# Substitutions in a minibinder directed at HrcA

The target is the heat-inducible transcription repressor HrcA from Nitrospirota.

Target sequence: MELDERNKRVLQAVIDSYIANGSPIGSNVLIKRYDFGVSSATVRNIMAELEEMGYLTHPHTSAGRIPTDLGYRYYIDSLISIENDSDDLEDQLRQVSDAPGLQGEDLEGLMQEASRFLATLSHCAGVVISPVEPEGRYKHIEFVRLRGRQVLLIFVTSTGMVQNKLIDLDESITQHDLNYFSAYLDEELEHWTLADIRQRLLDKLQEEKLLFGRLMEETYRASQEVHERDAEKVYIGGASQVMESPEFANVEKMRTLFKAFEDKYKLLKVLDRSVAADGIKVFIGSENPLYEMQGCSMVVGSYRAGTNIIGTLGVIGPTRMQYKQVIHVVDYTARLLSRLLGERYQRGLDR

Starting binder sequence: MSREERRRRAPIALLFLLIVIIAIDFDSDDFSEEEFRRLLEIARRYVERVLKKFDFSPEEREKMIKLLESLERMVDRIIERMRR

Structure prediction before any mutation:
């Protein structure tokens, strides 16, 4: 699978030209735009070799060559430099980023602005999935009596999430009582998730159902369904920009793509939330798990909201997208969003 | 601590756990006013059964009643916020 240097240079030039112009290119035009130090006939033979290997194809019998999905994969993995020269691009991205636009006051506003920022800079659809806490397990609960009836509740999970709540407990509940209940709860709830704790509590209360009847059962089921539905939200910016792309002029393909966008659950399945925090993943055409998106490419990254809460963001666009720039935009946006969210969580003002 | 003492304190700890879960979840907007009132009624009936089933000291009974009152005040505040 490793190409010699001549084949690499020709492949990269074909892909760079196609990304820039959107039209097939032949050897005689390619040699005019790029200096290979060899004849047009030599370049034509190299392009034929690349086609036999599956990196190029031609859309019509007399057309020049265009990249395949395999060609784009090789380009991304082997031909472009992702980390080098990023300082200049990062400086440009920083100058373009509008601090007021990404300084939303609440979480939903920030997610929506991030999706719009992605779309604007990539010329693709921007997608941001709200951060979800990884399944945290009970680690500790602490109670501290303050003044009068006020008690500070400190809840800690295995993922490092800490919640502080002020509750009202009669003064007859002493600090000694609170310490006992903390120890009792730690012993009973060790390693349970919050969902498991809620379920066990509801099950425990339902064990006395001879006194509560069918009404208790109906209330229990209703509360379970509501809790499970709203765990994640998807924010999409720039969907109309994708429709303006010539690659999506087909009405059937457009309809299929918008159906996938409207189905937030399908979008969550496509976006890989297990991606490492510093990693960028690219899915090219047929690499996409959803059939509806196999005509598109995706560039996906992760961001952090505070300690160990992880979200996903990325872009969706045509297979001829500007991969180097899009990867940088996604990476920069993930780091920027992580910083903005980290600052908010450390302040604790939006508890 | 004896096994019997833990068993006598388990109902109080369970009621306390209910207060904790509601406190953690009260910002979620996942429950209706009617669902919160039903939950409170369930808790009241649980306390009534436990107080009949076990021989609690006057001090223990008072603590359980005070926890139930704290839960009632919490639920009432949540319901008032929902109406605004």
């Amino acid at each position: 699978m490793e190409l010699d240097e001549r084949n690499k240079r020709v492949l990269q030039a074909v892909i760079d030209s196609y990304i820039a112009n959107g039209s097939p290119i032949g050897s005689n035009v390619l040699i005019k735009r790029y200096d290979f130090g060899v004849s047009s006939a030599t370049v034509r033979n190299i392009m034929a070799e690349l086609e036999e290997m599956g990196y190029l194809t031609h859309p019509h019998t007399s057309a020049g060559r265009i990249p395949t999905d395999l060609g784009y994969r090789y380009y991304i993995d082997s031909l472009i430099s992702i980390e080098n020269d990023s300082d200049d691009l990062e400086d440009q991205l920083r100058q373009v980023s509008d601090a007021p636009g990404l300084q939303g006051e609440d979480l939903e506003g920030l997610m929506q602005e991030a999706s719009r920022f992605l779309a604007t800079l990539s010329h693709c659809a921007g997608v941001v999935i709200s951060p979800v806490e990884p399944e945290g397990r009970y680690k500790h609960i602490e109670f501290v009596r303050l003044r009068g009836r006020q008690v500070l509740l400190i809840f800690v999970t295995s993922t490092g999430m800490v919640q502080n709540k002020l509750i009202d407990l009669d003064e007859s509940i002493t600090q000694h009582d609170l310490n006992y209940f903390s120890a009792y709860l730690d012993e009973e709830l060790e390693h349970w998730t919050l969902a498991d704790i809620r379920q066990r509590l509801l099950d425990k209360l339902q064990e006395e159902k001879l006194l509560f009847g069918r009404l208790m059962e109906e209330t229990y089921r209703a509360s379970q369904e509501v809790h499970e539905r709203d765990a994640e939200k998807v924010y999409i910016g720039g969907a109309s920009q994708v429709m303006e792309s010539p690659e999506f002029a087909n009405v059937e393909k457009m309809r299929t793509l918008f159906k996938a966008f409207e189905d937030k659950y399908k979008l969550l399945k496509v976006l890989d939330r297990s991606v490492a925090a510093d990693g960028i993943k690219v899915f090219i055409g047929s690499e996409n798990p959803l059939y509806e998106m196999q005509g598109c490419s995706m560039v996906v990254g992760s961001y952090r909201a505070g300690t160990n809460i992880i979200g996903t963001l990325g872009v969706i666009g045509p297979t001829r997208m500007q991969y180097k720039q899009v990867i940088h935009v996604v990476d920069y946006t993930a780091r920027l969003l992580s910083r903005l969210l980290g600052e908010r969580y450390q302040r604790g003002l939006d508890r | 601590m004896s096994r019997e003492e833990r068993r006598r304190r388990a109902p109080i700890a369970l009621l306390f756990l209910l207060i904790v879960i509601i406190a953690i979840d009260f910002d979620s907007d996942d429950f209706s006013e009617e669902e919160f009132r039903r939950l409170l009624e369930i808790a009241r009936r649980y306390v009534e059964r436990v107080l009949k089933k076990f021989d609690f000291s006057p001090e223990e009974r008072e603590k359980m009643i005070k926890l139930l009152e704290s839960l009632e005040r919490m639920v009432d505040r949540i319901i008032e916020r929902m109406r605004r």

All structures and all verdicts on binding here come from computation, not measurement.

## 1. F16P and F31Y

The mutant carrying F16P and F31Y comes out level with the starting design in the prediction. The binder's Phe16, in helix 1, lies against the target's Phe143, Leu169, Leu178 and Phe181, whereas proline reaches only Phe181. At loop position 31, tyrosine meets the target's Ser223 just as phenylalanine does.

Proline offers less nonpolar surface and usually strains a helix, so the tie is surprising. New contacts from the binder's Leu17 to the target's Leu201, and from Leu67 to Phe181, may compensate. The starting design remains the reference.

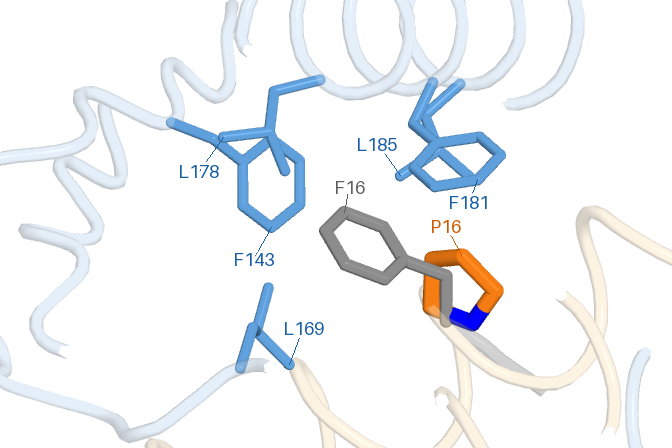
F16P beside the target's Phe143, Leu169, Leu178, Phe181 and Leu185, with the old side chain in gray, the new one in orange and target residues in blue. In every panel, a dashed line is a polar contact in that particular model; some don't hold up in repeat predictions, and the text doesn't count them.

## 2. L14H and I21L

With L14H and I21L, the design comes out ahead in the prediction. Both lie in helix 1. His14 retains the contacts of leucine with the target's Leu201 and Lys204, and a polar ring plausibly suits a spot shared between a hydrocarbon and a charged side chain. Leu21 keeps the target's Ile197 but gives up Leu201, which the binder's Leu17 now touches.

The gain may reflect a better fit along this target helix, though neither substitution can be credited separately. Both pass into the new reference.

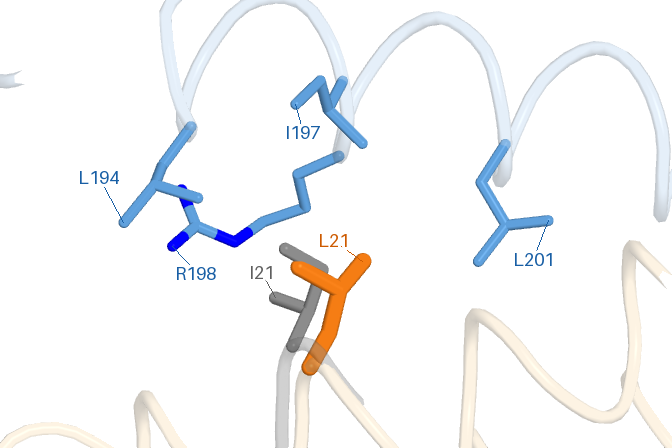
I21L with the target's Leu194, Ile197, Arg198 and Leu201.

## 3. R49Y and R73Y

Introducing R49Y and R73Y puts the mutant behind in the prediction. In the reference, Arg49 of helix 2 rests against the target's Glu207. Arg73 of helix 3 forms a salt bridge with the target's Asp168, although it also lies near the like charge of Arg149.

The mutant yields no reliable bound structure, so the tyrosines cannot be placed. Removing positive charges beside acidic residues is a plausible cost, and both arginines stay.

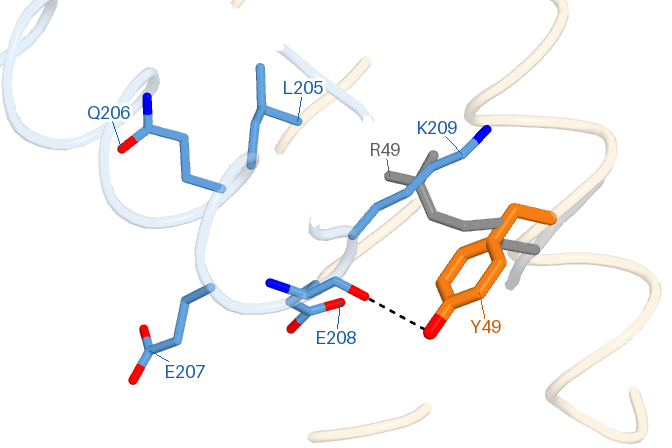
R49Y near the target's Leu205, Gln206, Glu207, Glu208 and Lys209.

## 4. V20A, E35Q and R38E

The combination of V20A, E35Q and R38E moves ahead of the reference in the prediction. Val20 in helix 1 touches the target's Ile141, Phe143 and Leu153, while alanine touches only Leu153. In helix 2, Glu35 lies against the target's Thr219, and glutamine merely grazes Glu218 and Thr219. Arg38 brushes the target's Leu215, whereas Glu38 has no lasting partner.

The binder's Arg73 also loses its bridge to Asp168, so the contacts do not explain the gain. A smaller residue at position 20 may let helix 1 settle against the target's strands, but the altered charges could also matter. All three substitutions are carried forward.

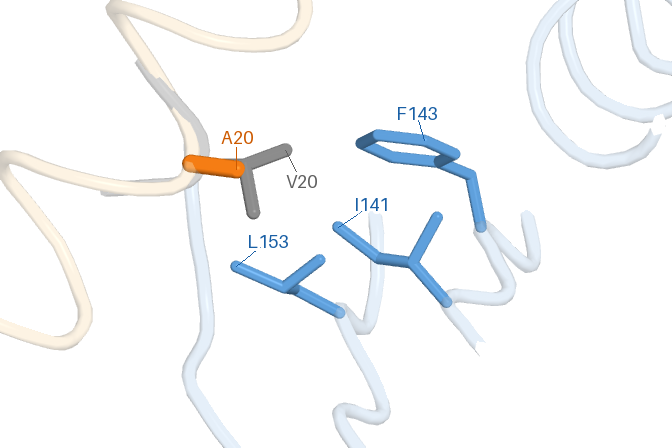
V20A facing the target's Ile141, Phe143 and Leu153.

## 5. H14V and Y46V

H14V together with Y46V falls far behind in the prediction. In the reference, the binder's His14 contacts the target's Leu201 and Lys204, and Tyr46 in helix 2 covers the target's Leu205.

No dependable pose emerges for the mutant. Valine is short, and its branch next to the backbone is poorly suited to helices, so it may fail to reach these partners or may loosen the binder's fold. Neither substitution is kept.

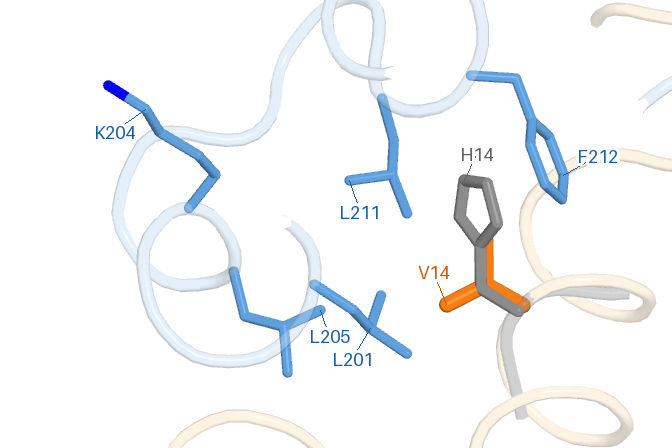
H14V among the target's Leu201, Lys204, Leu205, Leu211 and Phe212.

## 6. I24V and Y46F

The prediction places the mutant with I24V and Y46F behind the reference. Ile24, in helix 1, spans the target's strand residues Leu153 and Phe155, but valine, one carbon smaller, reaches only Phe155. Phe46 still meets the target's Leu205, now without a hydroxyl. Nearby, the binder's Arg49 loses a salt bridge to Glu207.

Thinner packing on the strands is a reasonable explanation, although the change at position 46 may contribute. The reference stands.

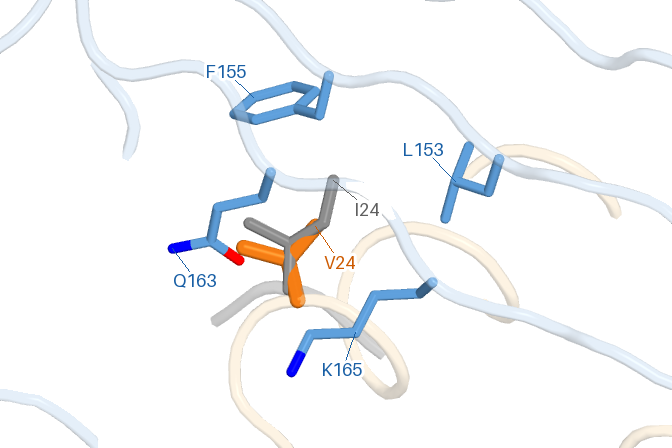
I24V with the target's Leu153, Phe155, Gln163 and Lys165, the old binder superimposed on the new pose.

## 7. A13K, I24R and R45V

A13K, I24R and R45V leave the design far behind in the prediction. The binder's Ala13, in helix 1, sits against the target's Phe181 and Tyr184, and Ile24 against Leu153 and Phe155. Arg45 in helix 2 has no persistent target partner.

The mutant's placement is uncertain. Long, charged side chains at positions 13 and 24 would probably crowd these nonpolar patches and be costly to shield from water. The set is discarded.

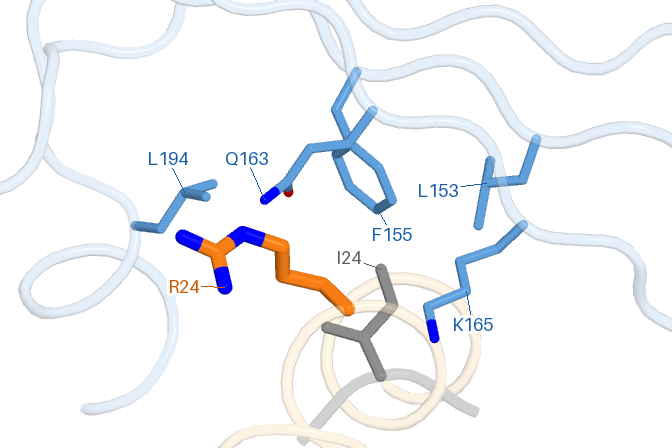
I24R near the target's Leu153, Phe155, Gln163, Lys165 and Leu194.

## 8. A20G, Y46N and R49F

When A20G, Y46N and R49F are combined, the mutant trails far behind in the prediction. In the reference, the binder's Ala20 touches the target's Leu153, Tyr46 covers Leu205, and Arg49 pairs with Glu207.

The complex can no longer be modelled with confidence. Glycine removes a methyl group and tends to destabilize helices, asparagine is a small, polar partner for leucine, and phenylalanine cannot form a salt bridge. Any of these could account for the decline, and none is retained.

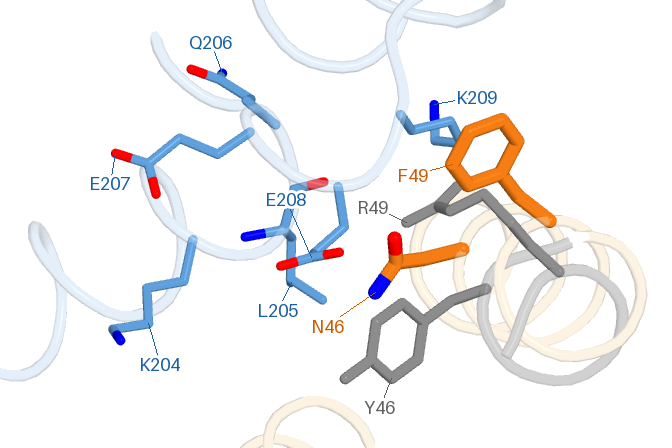
R49F and Y46N beside the target's Lys204, Leu205, Gln206, Glu207, Glu208 and Lys209.

## 9. A13L, L18I and S70T

The mutant bearing A13L, L18I and S70T comes out far behind in the prediction. Beforehand, the binder's Ala13 lies against the target's Phe181 and Tyr184, Leu18 in helix 1 against Leu201, and Ser70 in helix 3 against Leu169. Afterwards there is no trustworthy pose to inspect.

Both mutants that enlarge Ala13, one with lysine and one with leucine, fare badly, which suggests limited room beside the aromatic rings. Each carries other changes, however, and here the branching of isoleucine and threonine could also disturb the helices. The reference is unchanged.

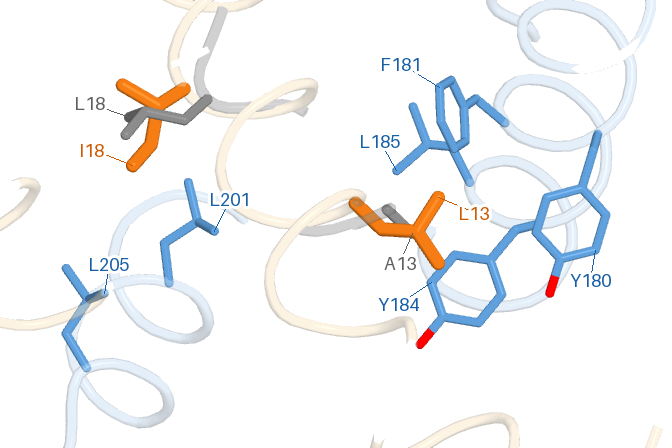
A13L and L18I with the target's Tyr180, Phe181, Tyr184, Leu185, Leu201 and Leu205.

## 10. F16L

On its own, F16L comes out ahead in the prediction. The binder's Phe16 contacts the target's Phe143, Ile173, Leu178 and Phe181. Leucine keeps Phe143 and Phe181, releases the others and picks up Leu169. Elsewhere, the binder's Ile19 reaches the target's Ile167, Ile42 reaches Gln206, and Arg73 regains its salt bridge with Asp168.

This hydrophobic pocket apparently needs no aromatic ring, in keeping with the earlier tolerance of proline. Leucine probably provides enough packing while letting neighboring residues approach the target. The mutant becomes the reference.

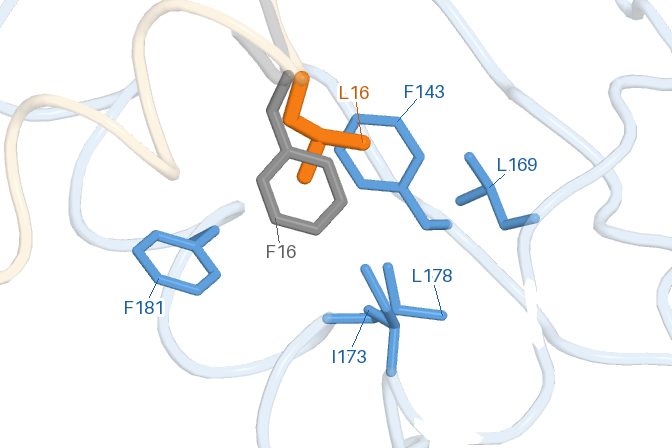
F16L among the target's Phe143, Leu169, Ile173, Leu178 and Phe181.

## 11. R81E and R84Q

R81E with R84Q ties with the reference in the prediction. Position 81 lies late in helix 3 and position 84 ends the chain, and neither holds a steady target contact before or after substitution. The binder's Arg49 parts from the target's Glu207 without evident cost, suggesting that this salt bridge is dispensable. The substitutions are not adopted.

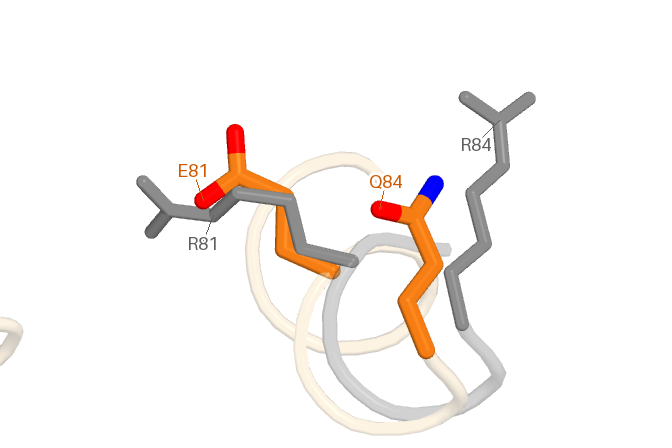
R81E and R84Q, with no target residue near enough to be drawn.

## 12. L17V

L17V drops the design far behind in the prediction. Leu17, in the middle of helix 1, reaches the target's Leu185, Leu189, Ile197 and Leu201. Valine keeps Leu185 and Leu201 but loses Leu189 and Ile197.

Since nothing else is substituted, the loss belongs to this position. Both side chains are nonpolar, so the likely difference is reach and shape: valine appears to leave part of the pocket empty. Leu17 stays.

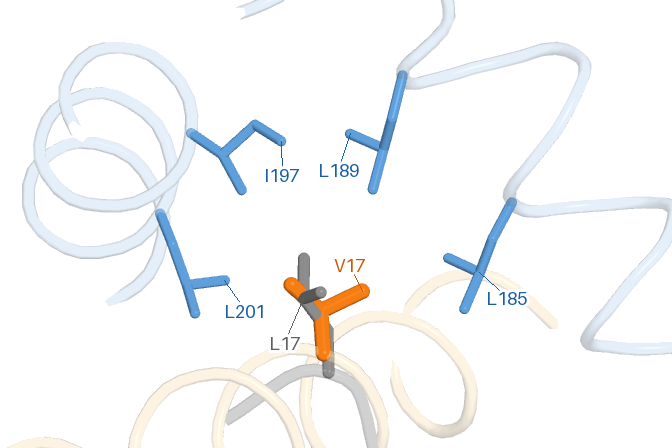
L17V with the target's Leu185, Leu189, Ile197 and Leu201.

## 13. R81E

R81E alone comes out even in the prediction. Neither arginine nor glutamate at this helix 3 position engages the target consistently, which probably explains why reversing the charge matters so little. The binder's distant Arg6 loses its salt bridge to the target's Glu188, with no apparent penalty. The reference keeps Arg81.

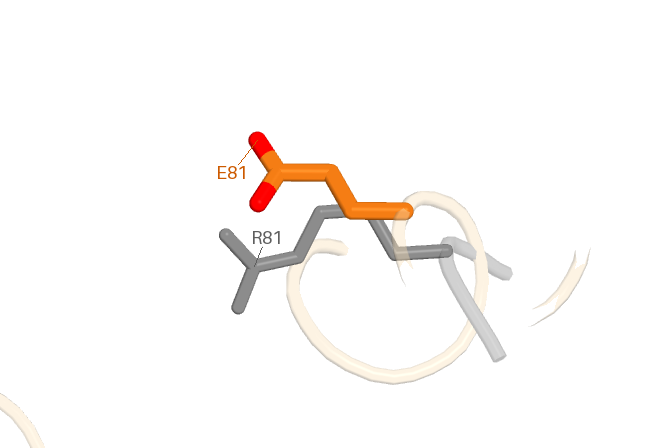
R81E, which has no target residue close enough to show.

## 14. M1I and K53N

M1I and K53N bring the design out ahead in the prediction. At the binder's N terminus, isoleucine rests on the target's Tyr180 as methionine does. In helix 2, Lys53 forms a salt bridge with the target's Glu207, whereas asparagine only skims Leu210.

The surrounding contacts also shift. The binder's Arg49 trades its salt bridge with Glu207 for a hydrogen bond to that residue's backbone, and Phe54 gains contact with Leu210. Better seating of this target loop may outweigh the lost charge pairs, although the two substitutions are not tested separately. Both are kept.

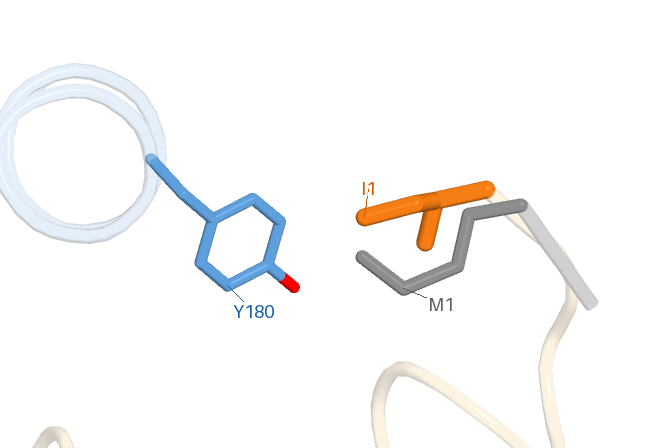
M1I beside the target's Tyr180, with the old binder overlaid on the new pose.

## What the predictions favor against HrcA

Mutant 14 is the best design overall, far ahead of the start in the prediction and with a confidently modelled interface. It carries M1I, L14H, F16L, V20A, I21L, E35Q, R38E and K53N.

Final binder sequence: ISREERRRRAPIAHLLLLIALIAIDFDSDDFSEEQFRELLEIARRYVERVLKNFDFSPEEREKMIKLLESLERMVDRIIERMRR

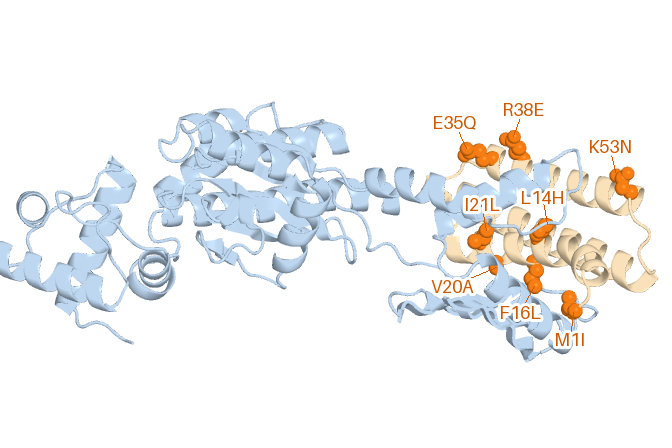
The whole final complex, with the target in pale blue, the binder in pale orange and side chains that differ from the start as orange spheres.

The predictions favor a largely hydrophobic helix 1 with side chains sized to each site. The clearest preferences are leucine over valine at position 17, reaching the target's Leu189 and Ile197, and leucine over phenylalanine at position 16, beside Phe143, Leu169 and Phe181. Combined substitutions give weaker support to alanine at 13 and 20, histidine at 14, leucine at 21, and isoleucine at 24 across the target's Leu153 and Phe155.

On the flanks, the favored design keeps Tyr46 over the target's Leu205 and Leu210, with Phe54 on Leu210 and Phe212. Arg49 bonds to the target's backbone, while Arg6, Asp25, Lys63 and Arg73 meet opposite charges. Individual salt bridges seem negotiable, and the charge at position 81 matters little.

The predictions argue most directly against shortening Leu17. More tentatively, they disfavor bulk at 13, charge or a shorter side chain at 24, glycine at 20, replacing Tyr46, and aromatic residues in place of Arg49 or Arg73.